The target is Response regulatory domain-containing protein, from Pseudomonas.

Target sequence: MLDKRLRILIADASAKQCAGITRLLNGLGYFRVAAVPSFRELATLTHYSCEPFDNFDLLLLSGELAFAAGVDAGAFCLGNPQIRHALIYGGRTEQALPVLLGAPALQQVLWVRRATAEILQRFIAHITPRPAKEDG

Starting antibody Fv, with VH and VL each numbered sequentially: VH: QVQLVQSGAEVKKPGSSVKVSCKASGYTFSKDFTHWVRQAPGQGLEWMGEILPDVGWIDYNQRFKGRVTITADESTSTAYMELSSLRSEDTAVYYCARLDTRKLTGFDIWGQGTLVTVSS VL: DIVMTQTPLSLSVTPGQPASISCRSSQSLLRAGGRTYLHWYLQKPGQSPQLLIYEVSNRASGVPDRFSGSGSGTDFTLKISRVEAEDVGVYYCMQFGPYTTTFGQGTKLEIK

Predicted complex (target, then binder):
């Protein structure tokens, strides 16, 4: 069962993209969605420090936003304990990154060309714990 | 103890450059923003720019475009602000300040300030 | 850019009397998660600025409860319920937005 209480942050300079992705997520039943238009605000809300702090479950990060900021999107997500999971979309890389396990072991980072409803639904299902299968 | 200690006052000629240092202690320097703010005599506060060393993020107030360079040395926990092509109106006290990203409490720690005087 | 306008620019107060300082932003300061990064600083004579109020209404550590902040959107207020001699200085509001940080012009508080 998908946890509809996921806290989702969208970081994208395009207001149209933020609104579009928010509508896709709302259509899937996810309403705990915030959007920020700049890397400055993203870093402020998700900044990693020596003390653990879990503000968001899923970051949807525009690769173009990270590129414009001069920041490696993958490294930022993998090294940020304040974000458990990330989907990076667009930017200079057009290939999906492999699913990566960070520290802690629950972190998954994926890179895709576009944040479609199908990809969002599949990735959220992937990062959401499933009940243990009973032998039956 | 958390603190920011800045370099001493400087007297500069117009057209030269100044580099002010800001040494952090008592916290993990690279994981918090360091901001630069200046105050001309009898005037208000003016934000100049910021650095977040761990991710390599640097940004500037566009009013200073091309004249300000902000850097950091993580091994010494020191931020630097260099202002070039100095003019008499750049005479000011220059402050560094920390933004604690865990609490988002604004600028909670300030350096003591560095007076830069630009005169012929 | 977001312009921060303070009124009054100067305030002379009899000790024990209240004081009120207004700060208006040219745009709404409401951000993601319903948060508003509007902060107040006090710069006492000859000192660095010090954080007084963060996120509209939260007192920084060690700030007396006679200081309070309020407001939303574009209009914000700092109040001092009873002014004391140690409150002398210049008060600044500041916004921390998605692109820039800007300060108000400052309000100088003096004792009559």
């Amino acid at each position: 069962m998908l946890d509809k209480r996921l806290r989702i942050l969208i970081a994208d300079a395009s207001a149209k993209q933020c609104a579009g992705i928010t509508r896709l997520l709302n259509g899937l039943g996810y309403f705990r969605v915030a959007a920020v238009p700049s890397f400055r605000e993203l870093a402020t809300l998700t900044h990693y420090s020596c003390e653990p702090f879990d503000n968001f479950d899923l970051l949807l990060l525009s690769g173009e936003l990270a590129f414009a900021a001069g920041v490696d999107a993958g490294a930022f997500c993998l090294g940020n304990p304040q974000i458990r999971h990330a989907l990076i979309y667009g930017g200079r890389t057009e290939q999906a990154l492999p699913v990566l396990l960070g520290a802690p072991a629950l972190q998954q980072v994926l890179w895709v060309r576009r944040a479609t409803a199908e990809i969002l639904q599949r990735f959220i299902a992937h990062i959401t714990p499933r009940p243990a299968k009973e032998d039956g | 103890q958390v603190q920011l200690v800045q370099s001493g006052a400087e007297v500069k000629k117009p057209g030269s450059s100044v580099k002010v240092s800001c040494k952090a202690s008592g916290y993990t320097f690279s994981k918090d923003f360091t901001h630069w703010v200046r105050q001309a005599p009898g005037q208000g506060l003016e934000w100049m720019g910021e650095i977040l060393p761990d991710v390599g993020w640097i940004d500037y107030n566009q009013r200073f475009k091309g004249r300000v360079t902000i850097t950091a040395d993580e091994s010494t926990s020191t931020a630097y602000m260099e202002l070039s092509s100095l003019r008499s109106e750049d005479t000011a006290v220059y402050y560094c300040a920390r933004l604690d990203t865990r609490k988002l409490t604004g600028f909670d720690i300030w350096g003591q300030g560095t007076l830069v005087t630009v005169s012929s | 850019d977001i312009v921060m306008t303070q009124t009054p620019l100067s305030l002379s107060v009899t000790p024990g009397q209240p004081a009120s300082i207004s700060c208006r932003s040219s745009q709404s300061l409401l951000r993601a998660g319903g948060r508003t990064y509007l902060h107040w600083y006090l710069q006492k004579p000859g000192q660095s600025p010090q954080l007084l109020i963060y996120e509209v209404s939260n007192r920084a550590s060690g700030v007396p409860d006679r200081f309070s902040g309020s407001g939303s959107g574009t209009d914000f207020t700092l109040k001092i319920s009873r002014v004391e001699a140690e409150d002398v200085g210049v008060y600044y509001c500041m916004q921390f937005g998605p692109y820039t940080t800007t300060f108000g012009q400052g309000t100088k508080l003096e004792i009559k």

All structures and effects on binding here are computational predictions, not measurements.

The first variant is VH T101→N/VL G97→E. VH T101 rests against target H47, and VL G97 makes a backbone hydrogen bond to target R40. In the prediction, this looks like a far worse binder than the starting design, which remains the baseline. No reliable pose emerges, so contacts can't tell us which change is responsible.

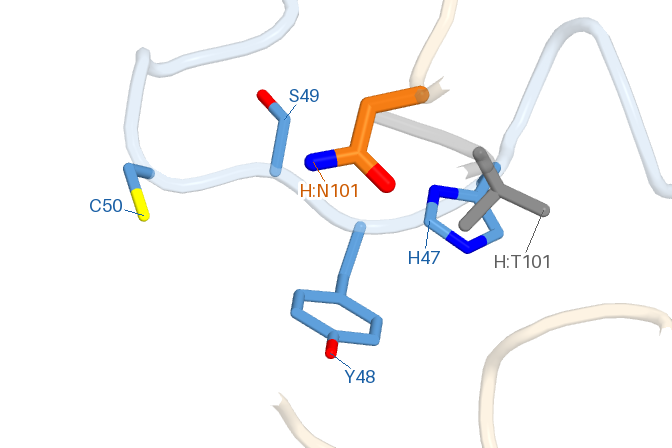
VH T101→N near target H47, Y48, S49 and C50, with the old side chain gray, the new one orange and the target blue. In every panel, a dashed line is a polar contact in that particular model; the description keeps to bonds found in a majority of the models.

Next is VL F96→E/Y99→R, where F96 lies against target R40 and T44, and Y99 against target S38. With these changes, binding is predicted to weaken sharply. The complex can't be modelled with confidence, though replacing aromatic rings with charged groups plausibly costs packing surface.

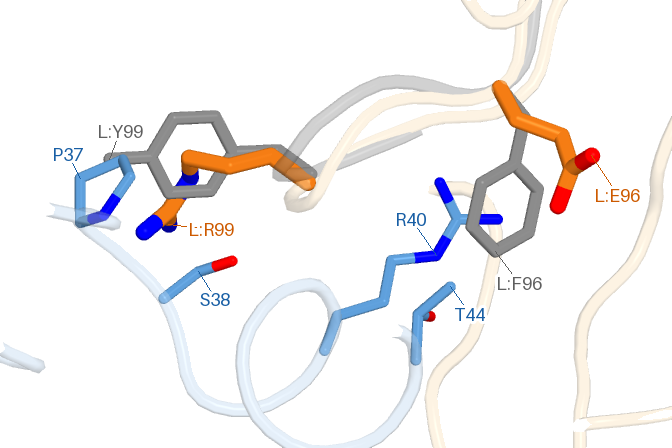
VL F96→E/Y99→R overlaid on the baseline pose, with target P37, S38, R40 and T44.

VH W57→Y swaps the ring that contacts target F39, R40 and A69. It is likely an improvement in predicted binding and becomes the baseline. The tyrosine keeps F39 and A69 but drops R40 in this model. A smaller aromatic may fit this hydrophobic patch more comfortably, although the contacts alone don't explain the gain.

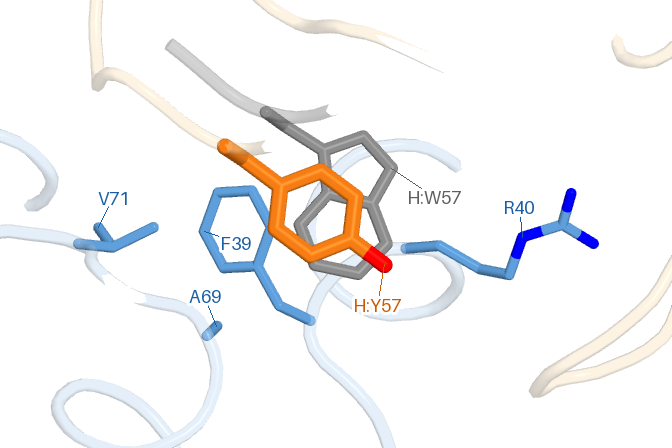
VH W57→Y beside target F39, R40, A69 and V71.

VH Y57→L/I58→Y replaces that tyrosine, which sits on target F39 and A69, and a neighbor with no consistent target contact. The modelled grip loosens a great deal. Leucine reaches only F39, VH Y58 finds no steady partner, and VH V55 loses its own contact with F39. The patch may need a broad ring, but the change at 58 could contribute too.

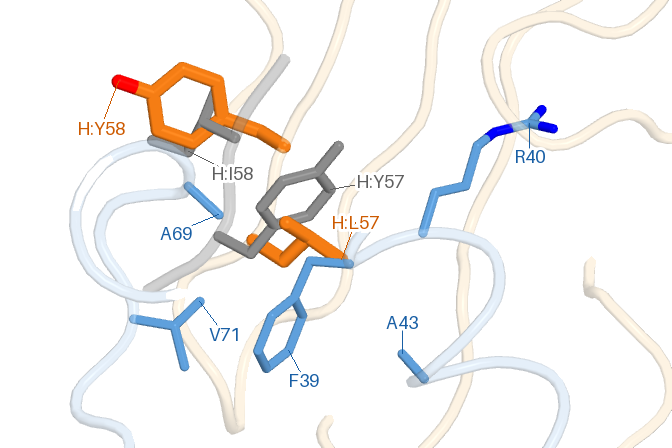
VH Y57→L/I58→Y with target F39, R40, A43, A69 and V71.

In VL P98→Q/Y99→R, the original proline contacts target P37 and makes a backbone hydrogen bond to S38, while the tyrosine covers both. The variant looks like a much poorer predicted binder than the baseline. Glutamine preserves the proline's contacts, and VH T28 gains a hydrogen bond to target Y48, but arginine only grazes target R40. Losing the ring is a reasonable suspect, as is losing proline's rigidity.

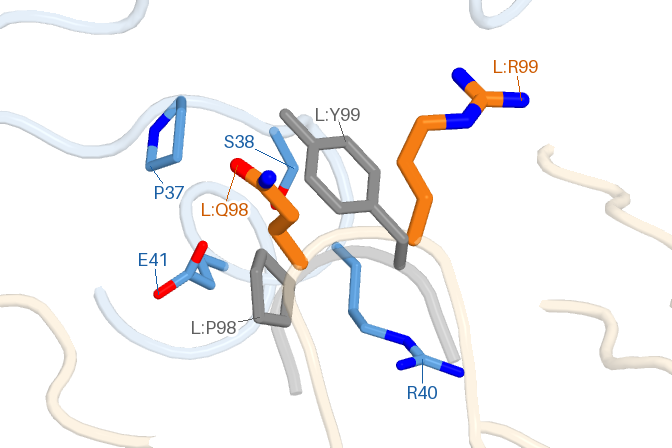
VL P98→Q/Y99→R with target P37, S38, R40 and E41.

VL A32→F/F96→R alters an alanine that skims target A35, V36 and E41, and the ring lying against target R40. Introduce both, and binding is expected to weaken greatly. VL F32 reaches target A34, L45 and F56, while VL R96 hydrogen-bonds to target T44 and presses against R40. Repulsion between the arginines may outweigh the added contacts.

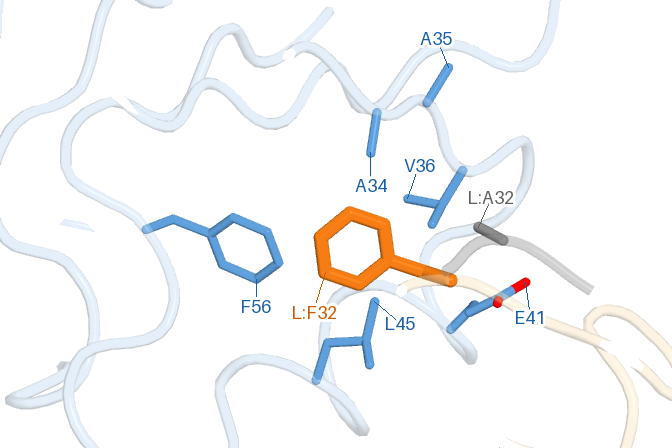
VL A32→F among target A34, A35, V36, E41, L45 and F56.

VL G97→D changes only the glycine whose backbone bonds to target R40. This is likely a major setback for predicted binding. There is no dependable pose to inspect, but here the position is tested alone. Glycine needs little room and allows unusual backbone angles, and CDR-L3 may rely on either property.

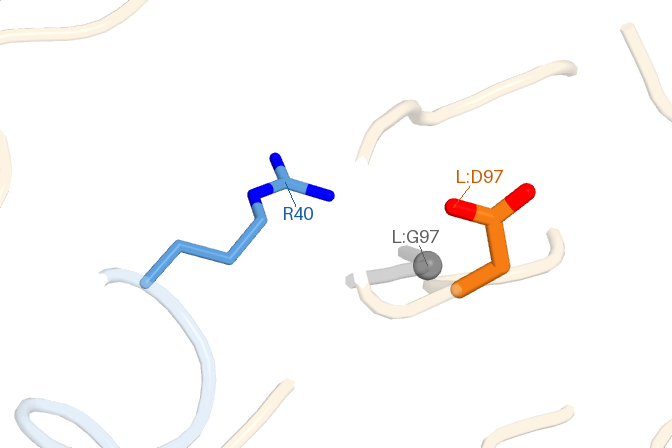
VL G97→D next to target R40.

VH D32→Y/D100→S replaces two aspartates, neither in steady contact with the target. The predicted grip tightens, and both changes join the baseline. VH Y32 brushes target H47 and Y48, while VH S100 still has no regular partner. Extra aromatic surface could help, as could shedding negative charge near a target loop that carries E51 and D54. This pair can't separate those effects.

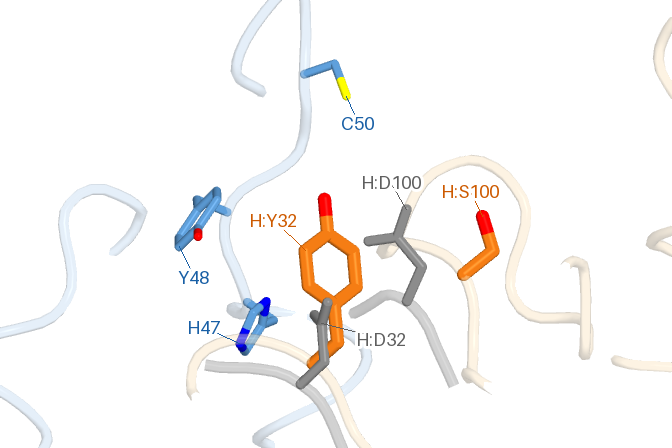
VH D32→Y/D100→S with target H47, Y48 and C50.

With VH G56→L/VL P98→T, the outgoing glycine just reaches target G70, and the proline contacts target P37 and S38. The computed result looks like a far worse binder than the baseline. Leucine still only skims G70. Threonine keeps the proline's contacts and adds a hydrogen bond to target E41, but VL Y99 slips off P37. Perhaps proline positions its neighbor, though replacing the glycine may also strain CDR-H2.

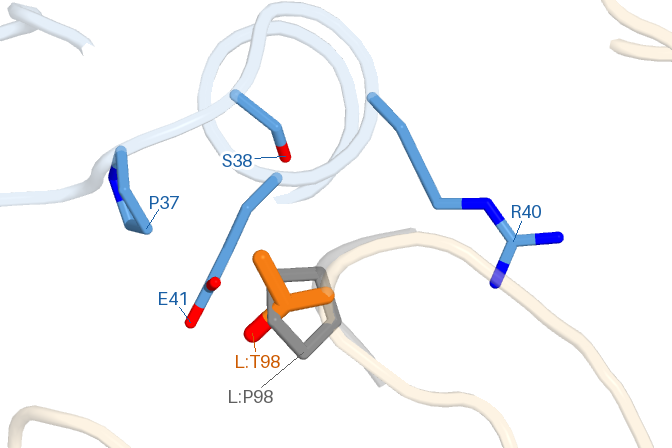
VL P98→T beside target P37, S38, R40 and E41.

VH G56→S/VL R31→H changes the same glycine near target G70, plus an arginine salt-bridged to target E41. With this pair, binding is predicted to weaken. Serine barely reaches G70 and histidine only brushes E41, although VH D54 picks up a hydrogen bond to target H47. Histidine is shorter than arginine and mostly neutral, so the missing salt bridge is a plausible cause.

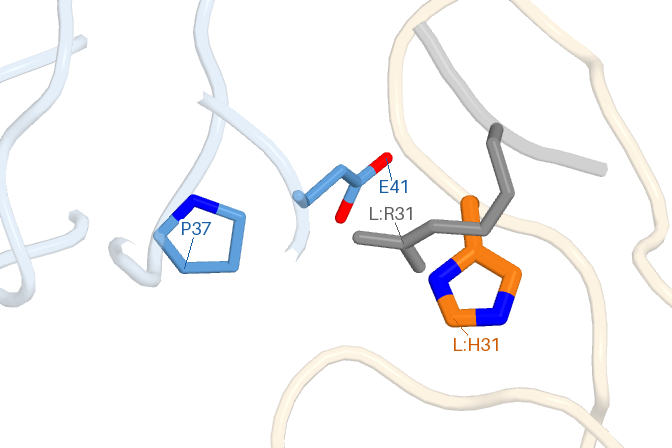
VL R31→H near target P37 and E41.

VL G97→S/Y99→T replaces the glycine bonded to target R40 and the ring covering target P37 and S38. The prediction makes this a large setback. Serine retains the backbone bond, but threonine leaves P37 and S38 for a glancing contact with R40. Lost ring packing would fit the earlier results at VL 99, though serine may carry its own cost.

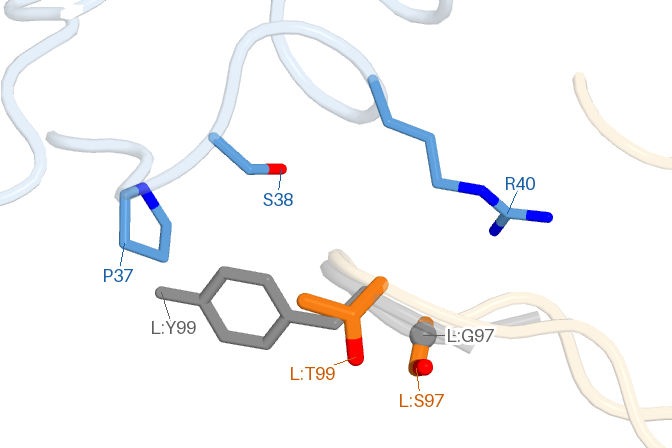
VL G97→S/Y99→T with target P37, S38 and R40.

In VL G97→W/T101→E, both original residues hydrogen-bond to target R40. The computed grip loosens drastically, and no trustworthy pose is found. Glutamate might seem a natural partner for R40, but any benefit could be masked by forcing tryptophan into a position that tolerates even aspartate poorly.

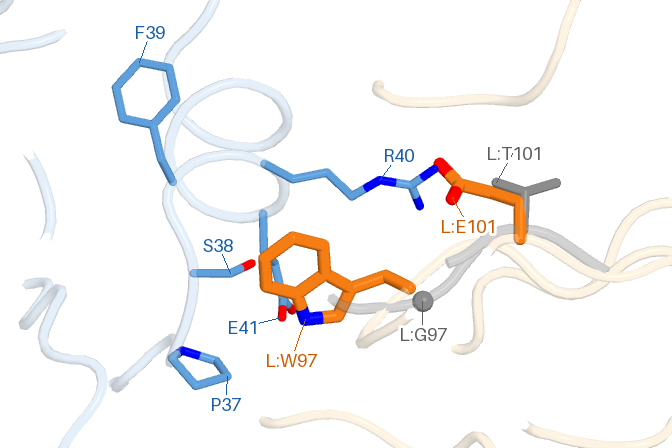
VL G97→W/T101→E overlaid on the baseline pose, with target P37 through E41.

VH L99→Q/T105→G alters CDR-H3, where the leucine grazes target T44 and the threonine has no lasting target contact. This looks like a better predicted binder and becomes the baseline. Glutamine hydrogen-bonds to T44, glycine lightly touches it, and VL Y37 now settles against target E41. An amide suits the T44 hydroxyl and glycine may let the loop sit closer, so either change could be helping.

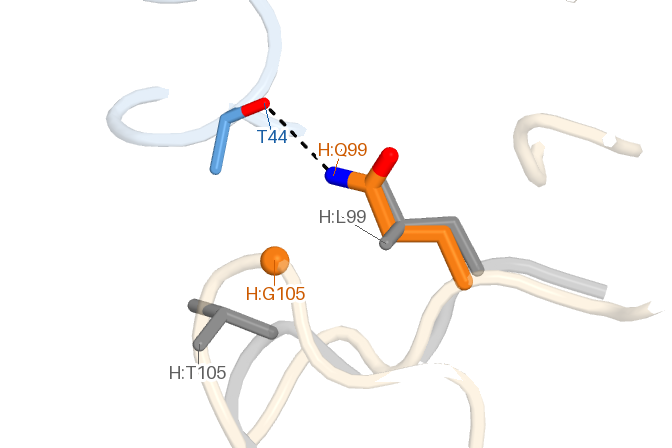
VH L99→Q/T105→G around target T44.

VH T101→P/R102→G replaces the threonine against target H47 and the arginine that contacts and salt-bridges target E51. If both go in, binding is expected to stay about the same, so the baseline is kept. Proline brushes target S49, and glycine makes a backbone hydrogen bond to it. That may offset the losses, or the original contacts may contribute little.

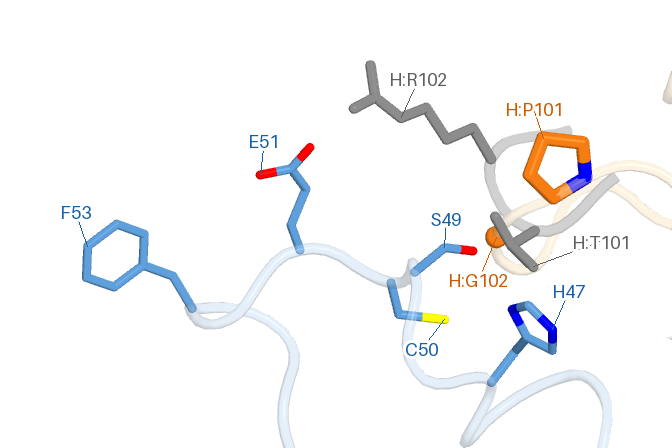
VH T101→P/R102→G with target H47, S49, C50, E51 and F53.

VL F96→S/G97→E changes the ring on target R40 and T44 and the glycine bonded to R40. It is likely a severe setback for modelled binding. Serine makes a backbone bond to R40 and VH E50 gains packing there, but VL E97 lies against target E41. Adjacent negative charges probably compound the loss of the ring and the glycine.

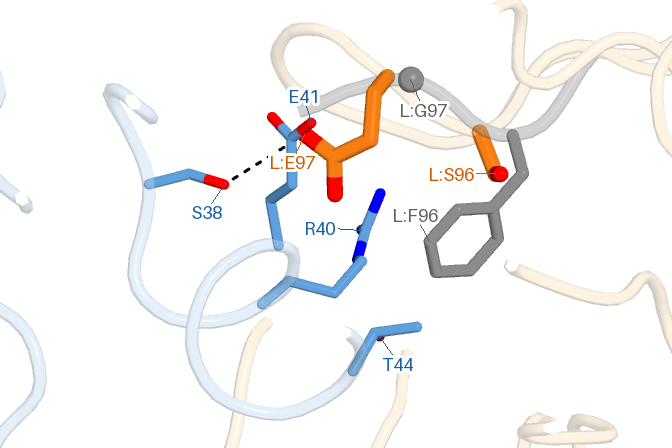
VL F96→S/G97→E with target S38, R40, E41 and T44.

VL F96→Q/Y99→F changes the rings covering target R40 and T44, and P37 and S38, respectively. The predicted grip loosens. VL F99 preserves the tyrosine's contacts, whereas VL Q96 scarcely reaches R40. That points toward position 96 as the cause, without ruling out a role for the tyrosine hydroxyl.

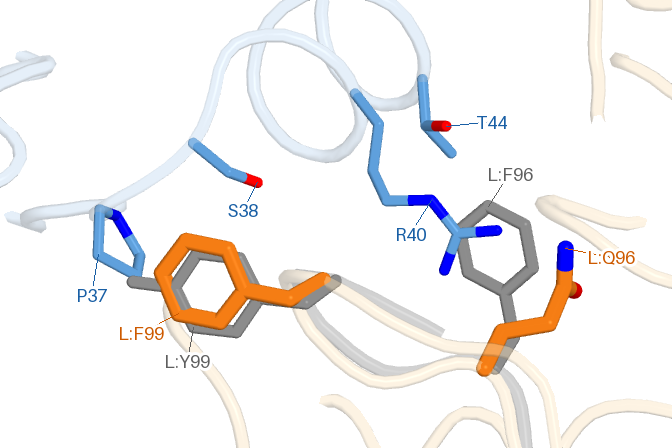
VL F96→Q/Y99→F with target P37, S38, R40 and T44.

The best design overall carries VH D32→Y/W57→Y/L99→Q/D100→S/T105→G, with VL unchanged. It is predicted to bind far better than the start, and its interface is modelled with confidence.

Final sequence: VH: QVQLVQSGAEVKKPGSSVKVSCKASGYTFSKYFTHWVRQAPGQGLEWMGEILPDVGYIDYNQRFKGRVTITADESTSTAYMELSSLRSEDTAVYYCARQSTRKLGGFDIWGQGTLVTVSS VL: DIVMTQTPLSLSVTPGQPASISCRSSQSLLRAGGRTYLHWYLQKPGQSPQLLIYEVSNRASGVPDRFSGSGSGTDFTLKISRVEAEDVGVYYCMQFGPYTTTFGQGTKLEIK

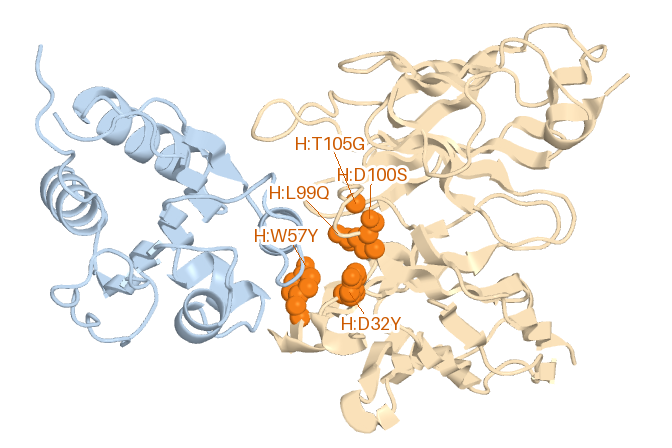
The final complex, with the target pale blue, the binder pale orange and the side chains that differ from the start as orange spheres.

Against this target, the predictions favor an intact CDR-L3 around target P37, S38 and R40. That means aromatics at VL 96 and 99, proline at 98 and glycine at 97, though only the glycine is tested alone. Target R40 takes hydrogen bonds from VL G97, T100 and T101 and a salt bridge from VH E50, while target E41 appears to prefer a long, positive side chain at VL 31.

On VH, they favor tyrosine at 57, which in the final model contacts target F39, R40, A69 and V71, with VH V55 alongside. They also favor VH Y32 against target H47, paired with neutral VH S100, and a polar VH Q99 facing target T44, paired with VH G105. VH 101 and 102 look more forgiving. They disfavor adding a side chain at VL 97, removing the interface rings, or placing like charges beside target R40 or E41, even when the variant gains contacts elsewhere.